How do you hold on to a protein surface where greasy side chains and charged ones sit side by side? Leucine, methionine and phenylalanine favor being covered, while the glutamates, arginine and lysine around them need water or a polar partner. That is the problem posed by this site on a MerR family transcriptional regulator from Devosiaceae.

Here is the target: MQIGELSSTLGISRDAIRFYEKRGLIRATRRPNGYRHFGEESVLTLRFVLMAQKLGFTLAEIGAELPAASGSEISAERLANILRDKLKLIDQRITHMKQLRSELEKMLDSVCPLTLNTRA

And here is our starting binder, a miniprotein of 72 residues: PSWAEELKQNAADFAREAKRVAKRIRGSNSRKARLARLHISAFKQIMPHLLPLFGDPNDPAVKAIREVVDSQ

Co-folded model of the target and the binder:
């Protein structure tokens, strides 16, 4: 597909796609007409990148795949270990947010009597 | 939508694409096929840790994610 189709499919700008291509996360081929063509594998790769960024990974952390894009491979096990470490940080963040929410509920109970006995 | 809801939808979108790609690359050992399998393998290792964030197991998005996670 051309860059415009890829942009529409993924819901990201053409500039973002060109940036990811420049970073080596995806690769276009030239068709006989001179236009860039992105295979369906680019959709899968960018969906993975978008998901990883949502999890709080930087492009440098995701860029562990840059050698694979340049012809070198990174093992699935190494990538998974990096992501597992990030998951531990996310779990800690979730725990802290639950604690904060509980503390804020206690503060509301002590400040405003009308919030006493609030039902979920 | 919340961060967790957006993550769930992104993961479901990946899962649906992964299912389509896995059928297409069956038996292939090309560089593109191996890269796709790398991403799918990483997804299958990560998602069990994130599933508790997504809530309702009957959600079509969650079902799509689980289908890939549980695949061989």
């Amino acid at each position: 597909m051309q860059i415009g189709e890829l942009s529409s499919t993924l819901g990201i700008s053409r500039d973002a796609i060109r940036f990811y291509e420049k970073r080596g996360l995806i690769r276009a081929t030239r068709r006989p007409n001179g236009y860039r063509h992105f295979g369906e594998e680019s959709v899968l790769t960018l969906r993975f990148v978008l998901m990883a960024q949502k999890l709080g990974f930087t492009l440098a952390e995701i860029g562990a795949e840059l050698p694979a894009a340049s012809g070198s491979e990174i093992s699935a096990e190494r990538l998974a270990n990096i992501l597992r470490d990030k998951l531990k940080l996310i779990d800690q963040r979730i725990t802290h947010m639950k604690q904060l929410r509980s503390e804020l509920e206690k503060m509301l109970d002590s400040v405003c009597p009308l919030t006493l006995n609030t039902r979920a | 939508p919340s961060w967790a809801e957006e993550l769930k939808q992104n993961a479901a979108d990946f899962a649906r694409e992964a299912k389509r790609v896995a059928k297409r690359i069956r038996g292939s050992n090309s560089r593109k096929a191996r890269l796709a399998r790398l991403h799918i393998s990483a997804f299958k290792q990560i998602m069990p840790h994130l599933l508790p964030l997504f809530g309702d197991p009957n959600d079509p998005a969650v079902k799509a994610i689980r289908e890939v996670v549980d695949s061989q």

Every structure and binding effect you will meet is a computed prediction, and none has been measured.

The binder meets the target with two helices. The first runs along target residues from E40 to L55, and the second reaches from target E41 and F48 across to L79, L83 and L87. Each round makes one edit to the parent, the best design so far, and compares the two.

We begin in the first helix with F14L. The model's output is severely impaired binding. In the parent, the binder's F14 rests against target L44, R47 and F48, while the variant has no reliable bound arrangement. Leucine is still hydrophobic, so the likely loss is the reach and flat face of the ring.

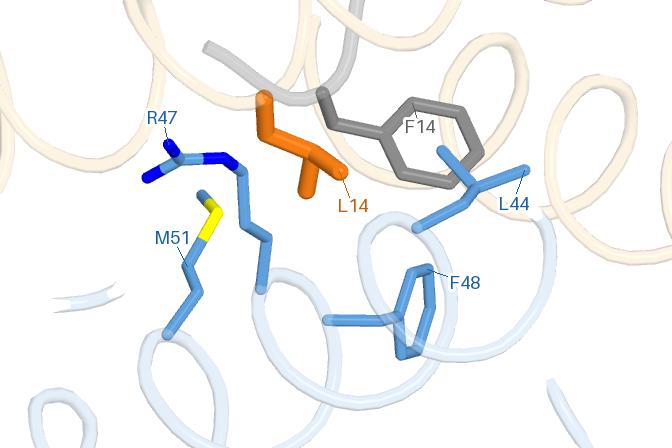
The binder's F14L edit beside target L44, R47, F48 and M51, with the old side chain in gray, the new one in orange and the target's residues in blue. These views use one predicted model apiece and draw its polar contacts as dashes; a bond that most other predictions lack is treated as absent in the text.

Round two is L50D, in the second helix, and the prediction is that it makes the binder bind far worse. The binder's leucine lies against target L55, and with aspartate there the model cannot settle on a complex. Putting a negative charge against a hydrocarbon neighbor probably costs both the packing and some of the charge's hydration.

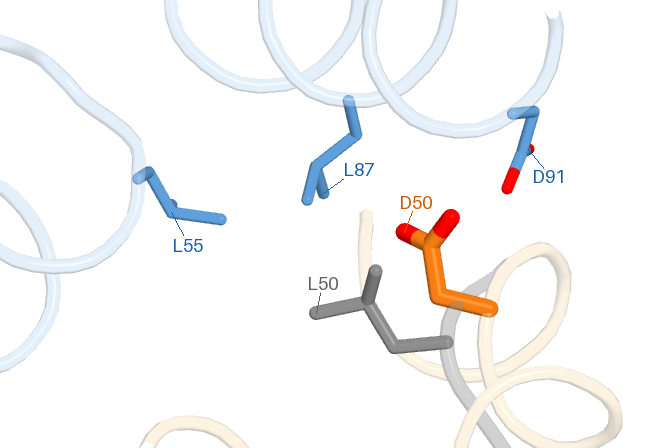
L50D on the binder, shown with target L55, L87 and D91.

Next comes A36L, in the same helix. Against the target, this variant is predicted to perform worse than the parent. Alanine only grazes target L44, whereas leucine presses on both L44 and E41. Elsewhere, binder H39 picks up target L66, and binder R34 loses its salt bridge to target E73. Perhaps the extra bulk crowds a spot suited to a small residue.

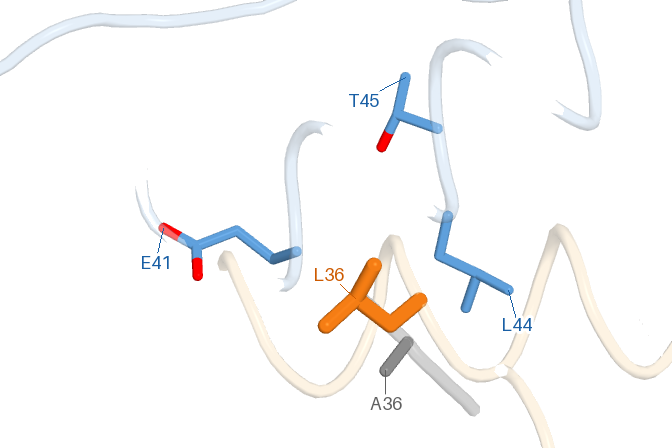
A36L on the binder, shown with target E41, L44 and T45.

In round four, the K32F variant shows much poorer predicted binding. The binder's lysine lies along target E41 and forms a salt bridge with it. Phenylalanine offers that carboxylate no opposite charge, a plausible reason why no convincing complex emerges.

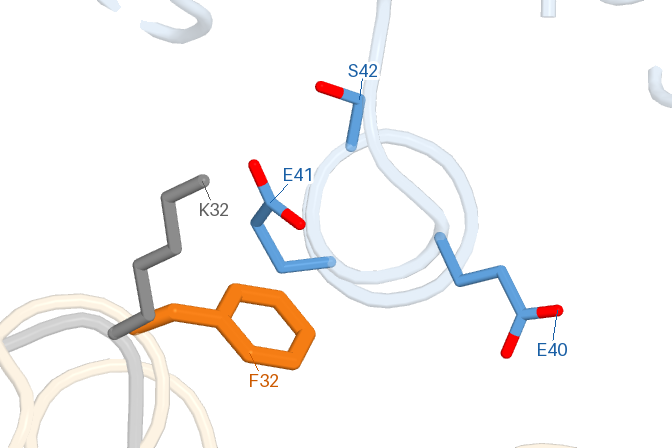
The K32F variant laid onto the parent's pose, with target E40, E41 and S42.

What S41G does to predicted binding is leave it about where it is. Neither serine nor glycine keeps a lasting contact with the target from this position in the binder's second helix. In this pose the hydroxyl seems dispensable, so we keep the parent.

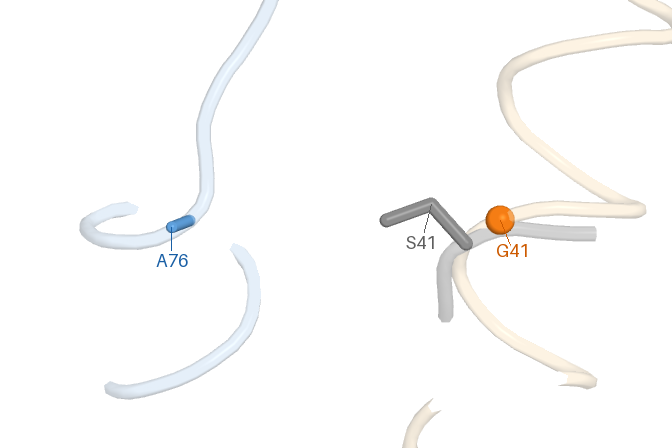
S41G on the binder, shown with target A76.

Back in the first helix, the E17Y form is expected to grip the target less tightly. The binder's glutamate sits against target V43 and L44. Tyrosine keeps those neighbors and adds E40 and R47, but binder N10 comes away from target M51. The large ring may unsettle the helix, though the contacts alone do not establish that.

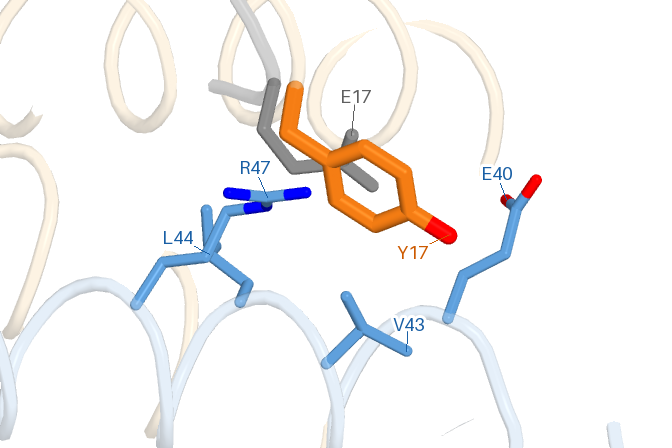
E17Y on the binder, shown with target E40, V43, L44 and R47.

For R24L, in round seven, the model returns essentially unaltered binding. Arginine, late in the binder's first helix, touches target E40 and pairs with its charge. Leucine keeps the touch and gives up the pairing, and the bridge from binder R34 to target E73 goes too. Apparently neither salt bridge is essential, and the parent stays.

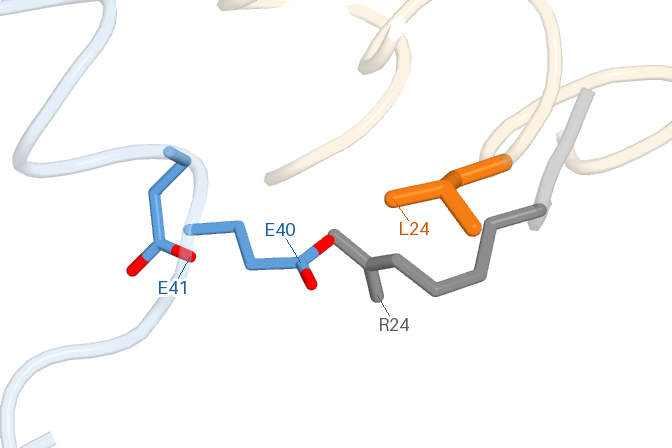
R24L on the binder, shown with target E40 and E41.

Round eight, I46G, is predicted to make the binder bind worse. Isoleucine in the second helix leans on target L83 and L87, and glycine leaves them without that partner. Binder H39 gains a hydrogen bond to target T45, while binder R34 again lets go of target E73. Lost hydrophobic packing is the likely cost, perhaps compounded by glycine's tendency to loosen helices.

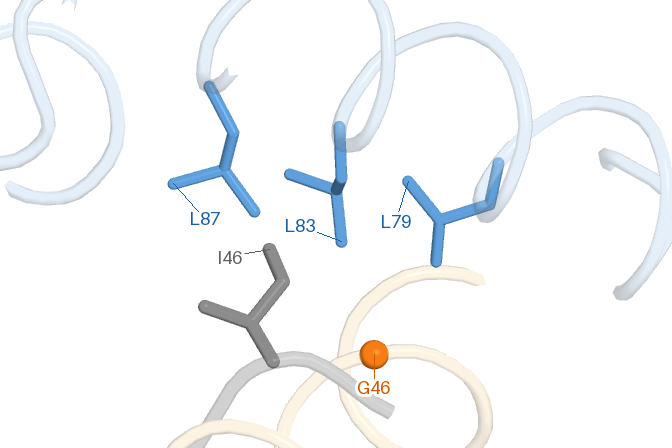
I46G on the binder, shown with target L79, L83 and L87.

Now take F43L, also in the second helix. In the model, this variant performs far worse than the parent. The binder's phenylalanine rests on target M51, and leucine yields no dependable docking. Methionine's polarizable sulfur sits well against aromatic rings, which may be what leucine cannot reproduce.

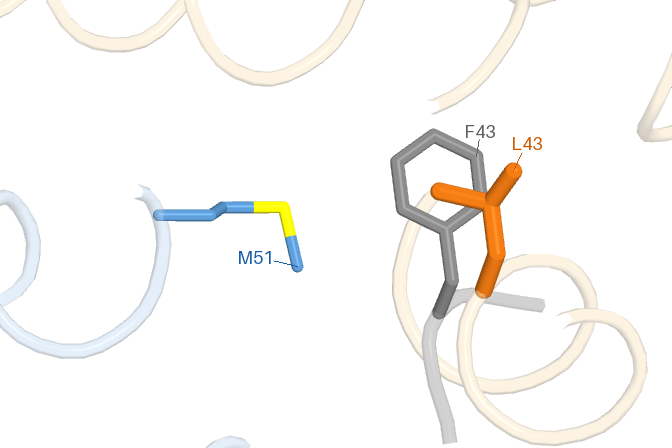
F43L on the binder, shown with target M51.

Round ten returns to the first helix, where the F14W variant shows much poorer computed binding. The parent's fit against target L44, R47 and F48 gives way to an uncertain placement of the binder. Tryptophan is aromatic too, so aromaticity alone is not enough, and its double ring may be too large here.

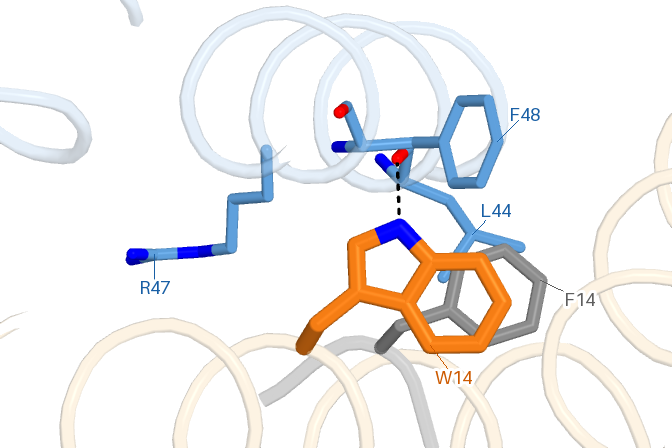
F14W on the binder, shown with target L44, R47 and F48.

Then comes F14T, whose predicted effect is to weaken binding sharply. Again the model finds no trustworthy complex. Threonine is short and partly polar, poorly equipped to cover target L44, R47 and F48. Together, the substitutions at this position suggest a space matched to phenylalanine in size and shape.

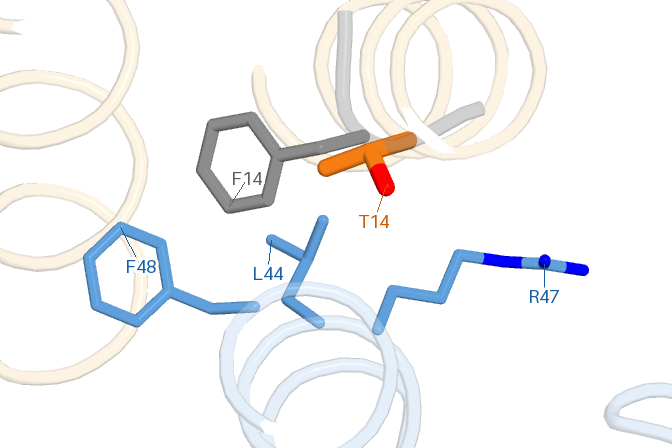
F14T on the binder, shown with target L44, R47 and F48.

In round twelve, the H39N form is predicted to hold the target far less tightly. Histidine, in the binder's second helix, lies against target T45 and F48, and with asparagine the bound position becomes unclear. This shorter side chain may be unable to reach both neighbors.

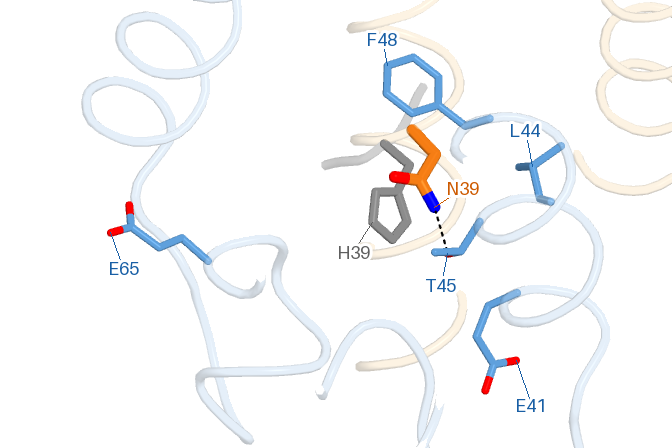
H39N on the binder, shown with target E41, L44, T45, F48 and E65.

Next door we have L38W, for which the model reports improved binding. Leucine touches target A76 and L79. With tryptophan the pose shifts: the new residue nestles among target F48, E65, A69, E73 and I74, and its backbone hydrogen-bonds to the backbone of target S72.

The binder's neighboring residues join in. R37 meets target S72, S41 meets target E73, and Q45 hydrogen-bonds to the backbone of target I74, although R34 loses its bridge to target E73. The broad ring seems to tie the target's loop to the helical surface at F48. This variant becomes the parent.

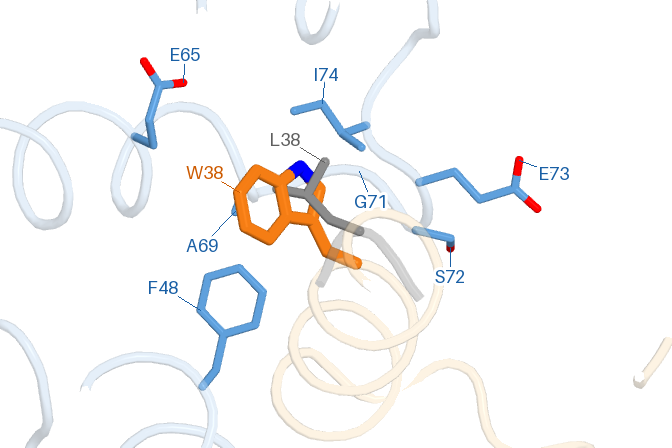
L38W on the binder, shown with target F48, E65, A69 and the loop residues G71 to I74.

On this parent, S41L is predicted to make the binder bind worse. The binder's serine now touches target E73, but leucine finds no stable contact. Binder W38 and H39 gain target L66, while binder R37 and W38 lose their links to target S72 and binder Q45 loses its bond to target I74. Glycine was tolerated in the earlier pose, so my reading is that bulk here disturbs the loop.

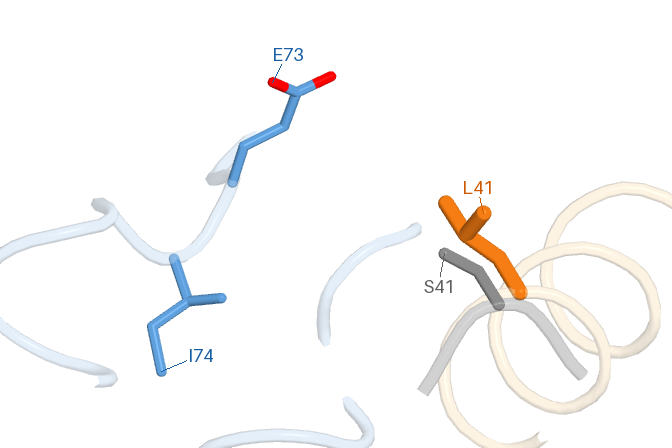
S41L on the binder, shown with target E73 and I74.

Round fifteen is W38M, and the variant is expected to perform worse than the parent. Methionine retains target A69 and I74, along with the backbone hydrogen bond to S72, but gives up F48, E65 and E73. Since that bond survives, the comparison points to the breadth of the tryptophan ring as an important part of its advantage.

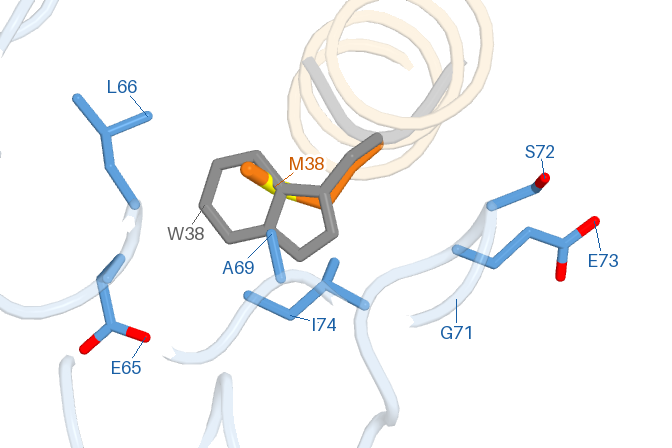
W38M on the binder, shown with target E65, L66, A69 and G71 to I74.

F14L comes up again, now alongside W38, and the variant shows far poorer predicted binding. This time we have a pose to inspect. Leucine touches target R47, F48 and M51 but misses L44, and binder N10 loses target M51. The improved fit at the loop apparently cannot make up for a poor fit in the first helix.

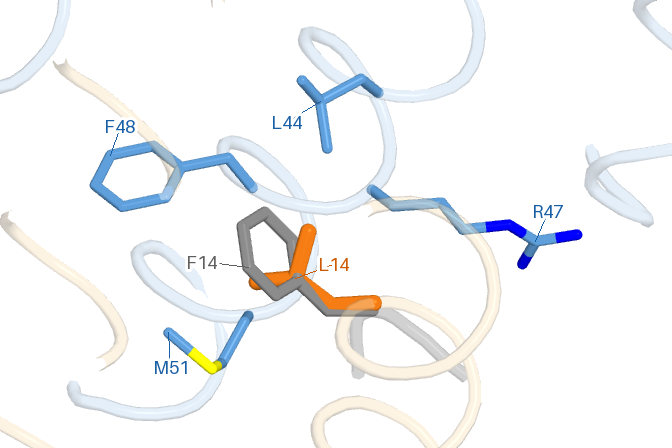
F14L on the binder carrying W38, shown with target L44, R47, F48 and M51.

What K32L does, in the prediction, is weaken binding greatly. Leucine touches target E41 and T45, but the salt bridge to E41 is gone and the pose shifts. Binder W38 trades target F48 for L79, and binder I46 gains target L83 and L87. Binder N10 and R37 part from target M51 and S72, respectively. Both hydrophobic replacements for this lysine fare badly, suggesting that its charge helps position the binder.

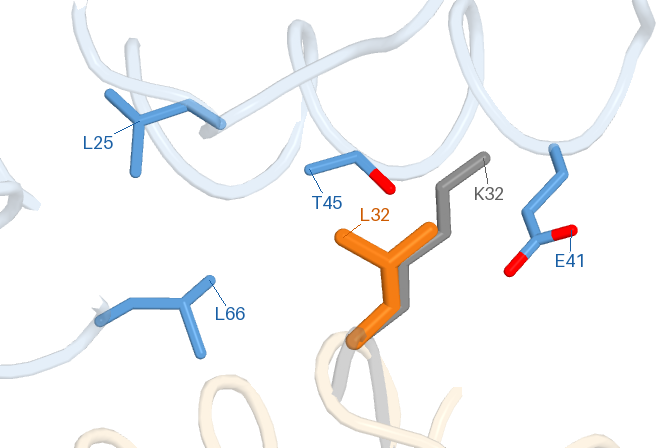
K32L with the parent laid onto the new pose, shown with target L25, E41, T45 and L66.

In round eighteen, the E17Q form is modelled to grip the target about as tightly as the parent. Glutamine keeps target V43 and L44 and adds a hydrogen bond to E40. Binder R20 forms a salt bridge with that same glutamate, binder V21 touches it, and binder W38 reaches target L66, while binder N10 loses target M51. Position 17 appears to care more about size than charge, and we keep the parent.

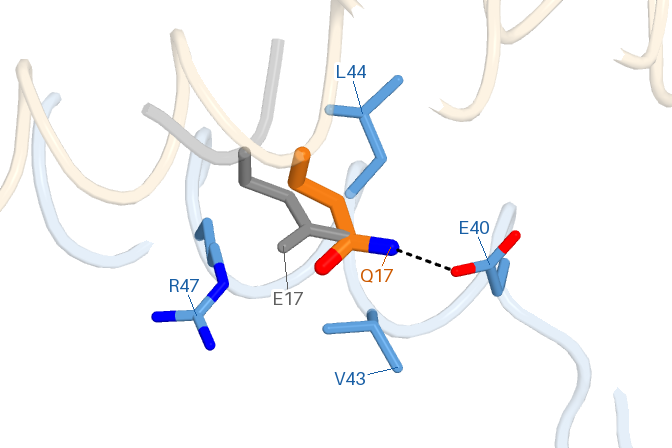
E17Q on the binder, shown with target E40, V43, L44 and R47.

For H39Q, the model's answer is improved binding. Histidine rests against target T45 and F48. Glutamine keeps F48 and makes a hydrogen bond to T45, while binder W38 gains target L66. Glutamine carries asparagine's amide on a chain one carbon longer, which may give it the necessary reach, though the two were tried on different parents. We carry this edit forward.

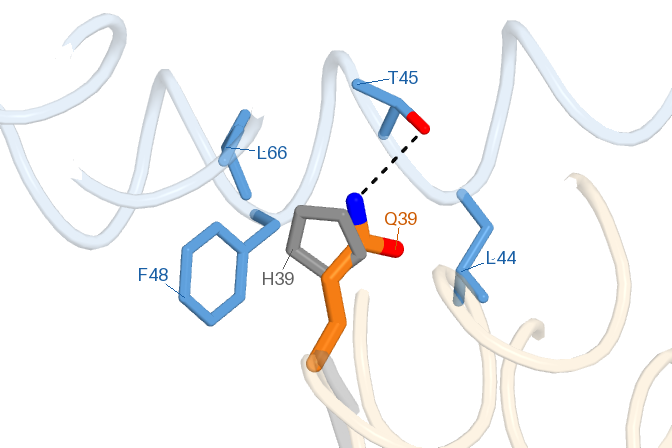
H39Q on the binder, shown with target L44, T45, F48 and L66.

That leaves the binder with L38W and H39Q as the best of the run, predicted to bind far better than the start and with a confidently modelled interface.

Here is its sequence: PSWAEELKQNAADFAREAKRVAKRIRGSNSRKARLARWQISAFKQIMPHLLPLFGDPNDPAVKAIREVVDSQ

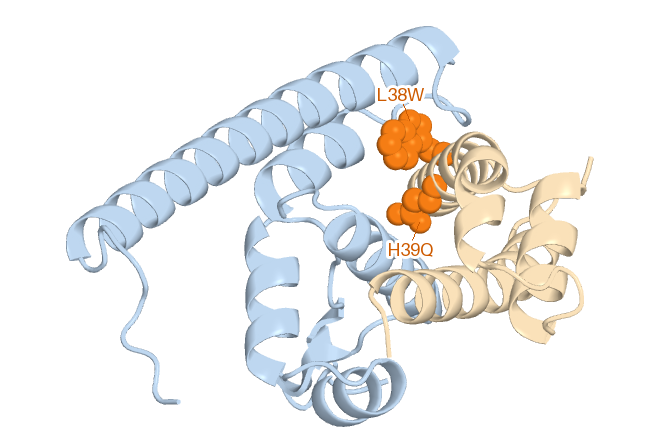
The whole final complex, with the target in pale blue, the binder in pale orange and the changed side chains, W38 and Q39, as orange spheres.

So what does this target want? The predictions favor a hydrophobic center with closely matched shapes: phenylalanine at binder position 14 against target L44, R47, F48 and M51, and another at 43 against M51. Beside them, they favor keeping binder L50 on target L55 and binder I46 on the target's leucines, with L79 as its final partner.

They also favor a broad tryptophan at binder position 38, spanning target F48 and the loop around S72, and a small residue at 41 to leave that loop room. Among the polar positions, they prefer glutamine at 39, bonding to target T45, and lysine at 32, paired with target E41. The binder's charges at 17 and 24 look negotiable.

What the predictions discourage is resizing F14, shrinking F43, putting a negative charge at 50, stripping the side chain from 46, shortening 39 to asparagine, making 32 hydrophobic, or adding bulk at 17, 36 or 41. Several of those edits create new contacts and still lower predicted binding, so judge each side chain by how well it suits its neighbors and by what it displaces elsewhere.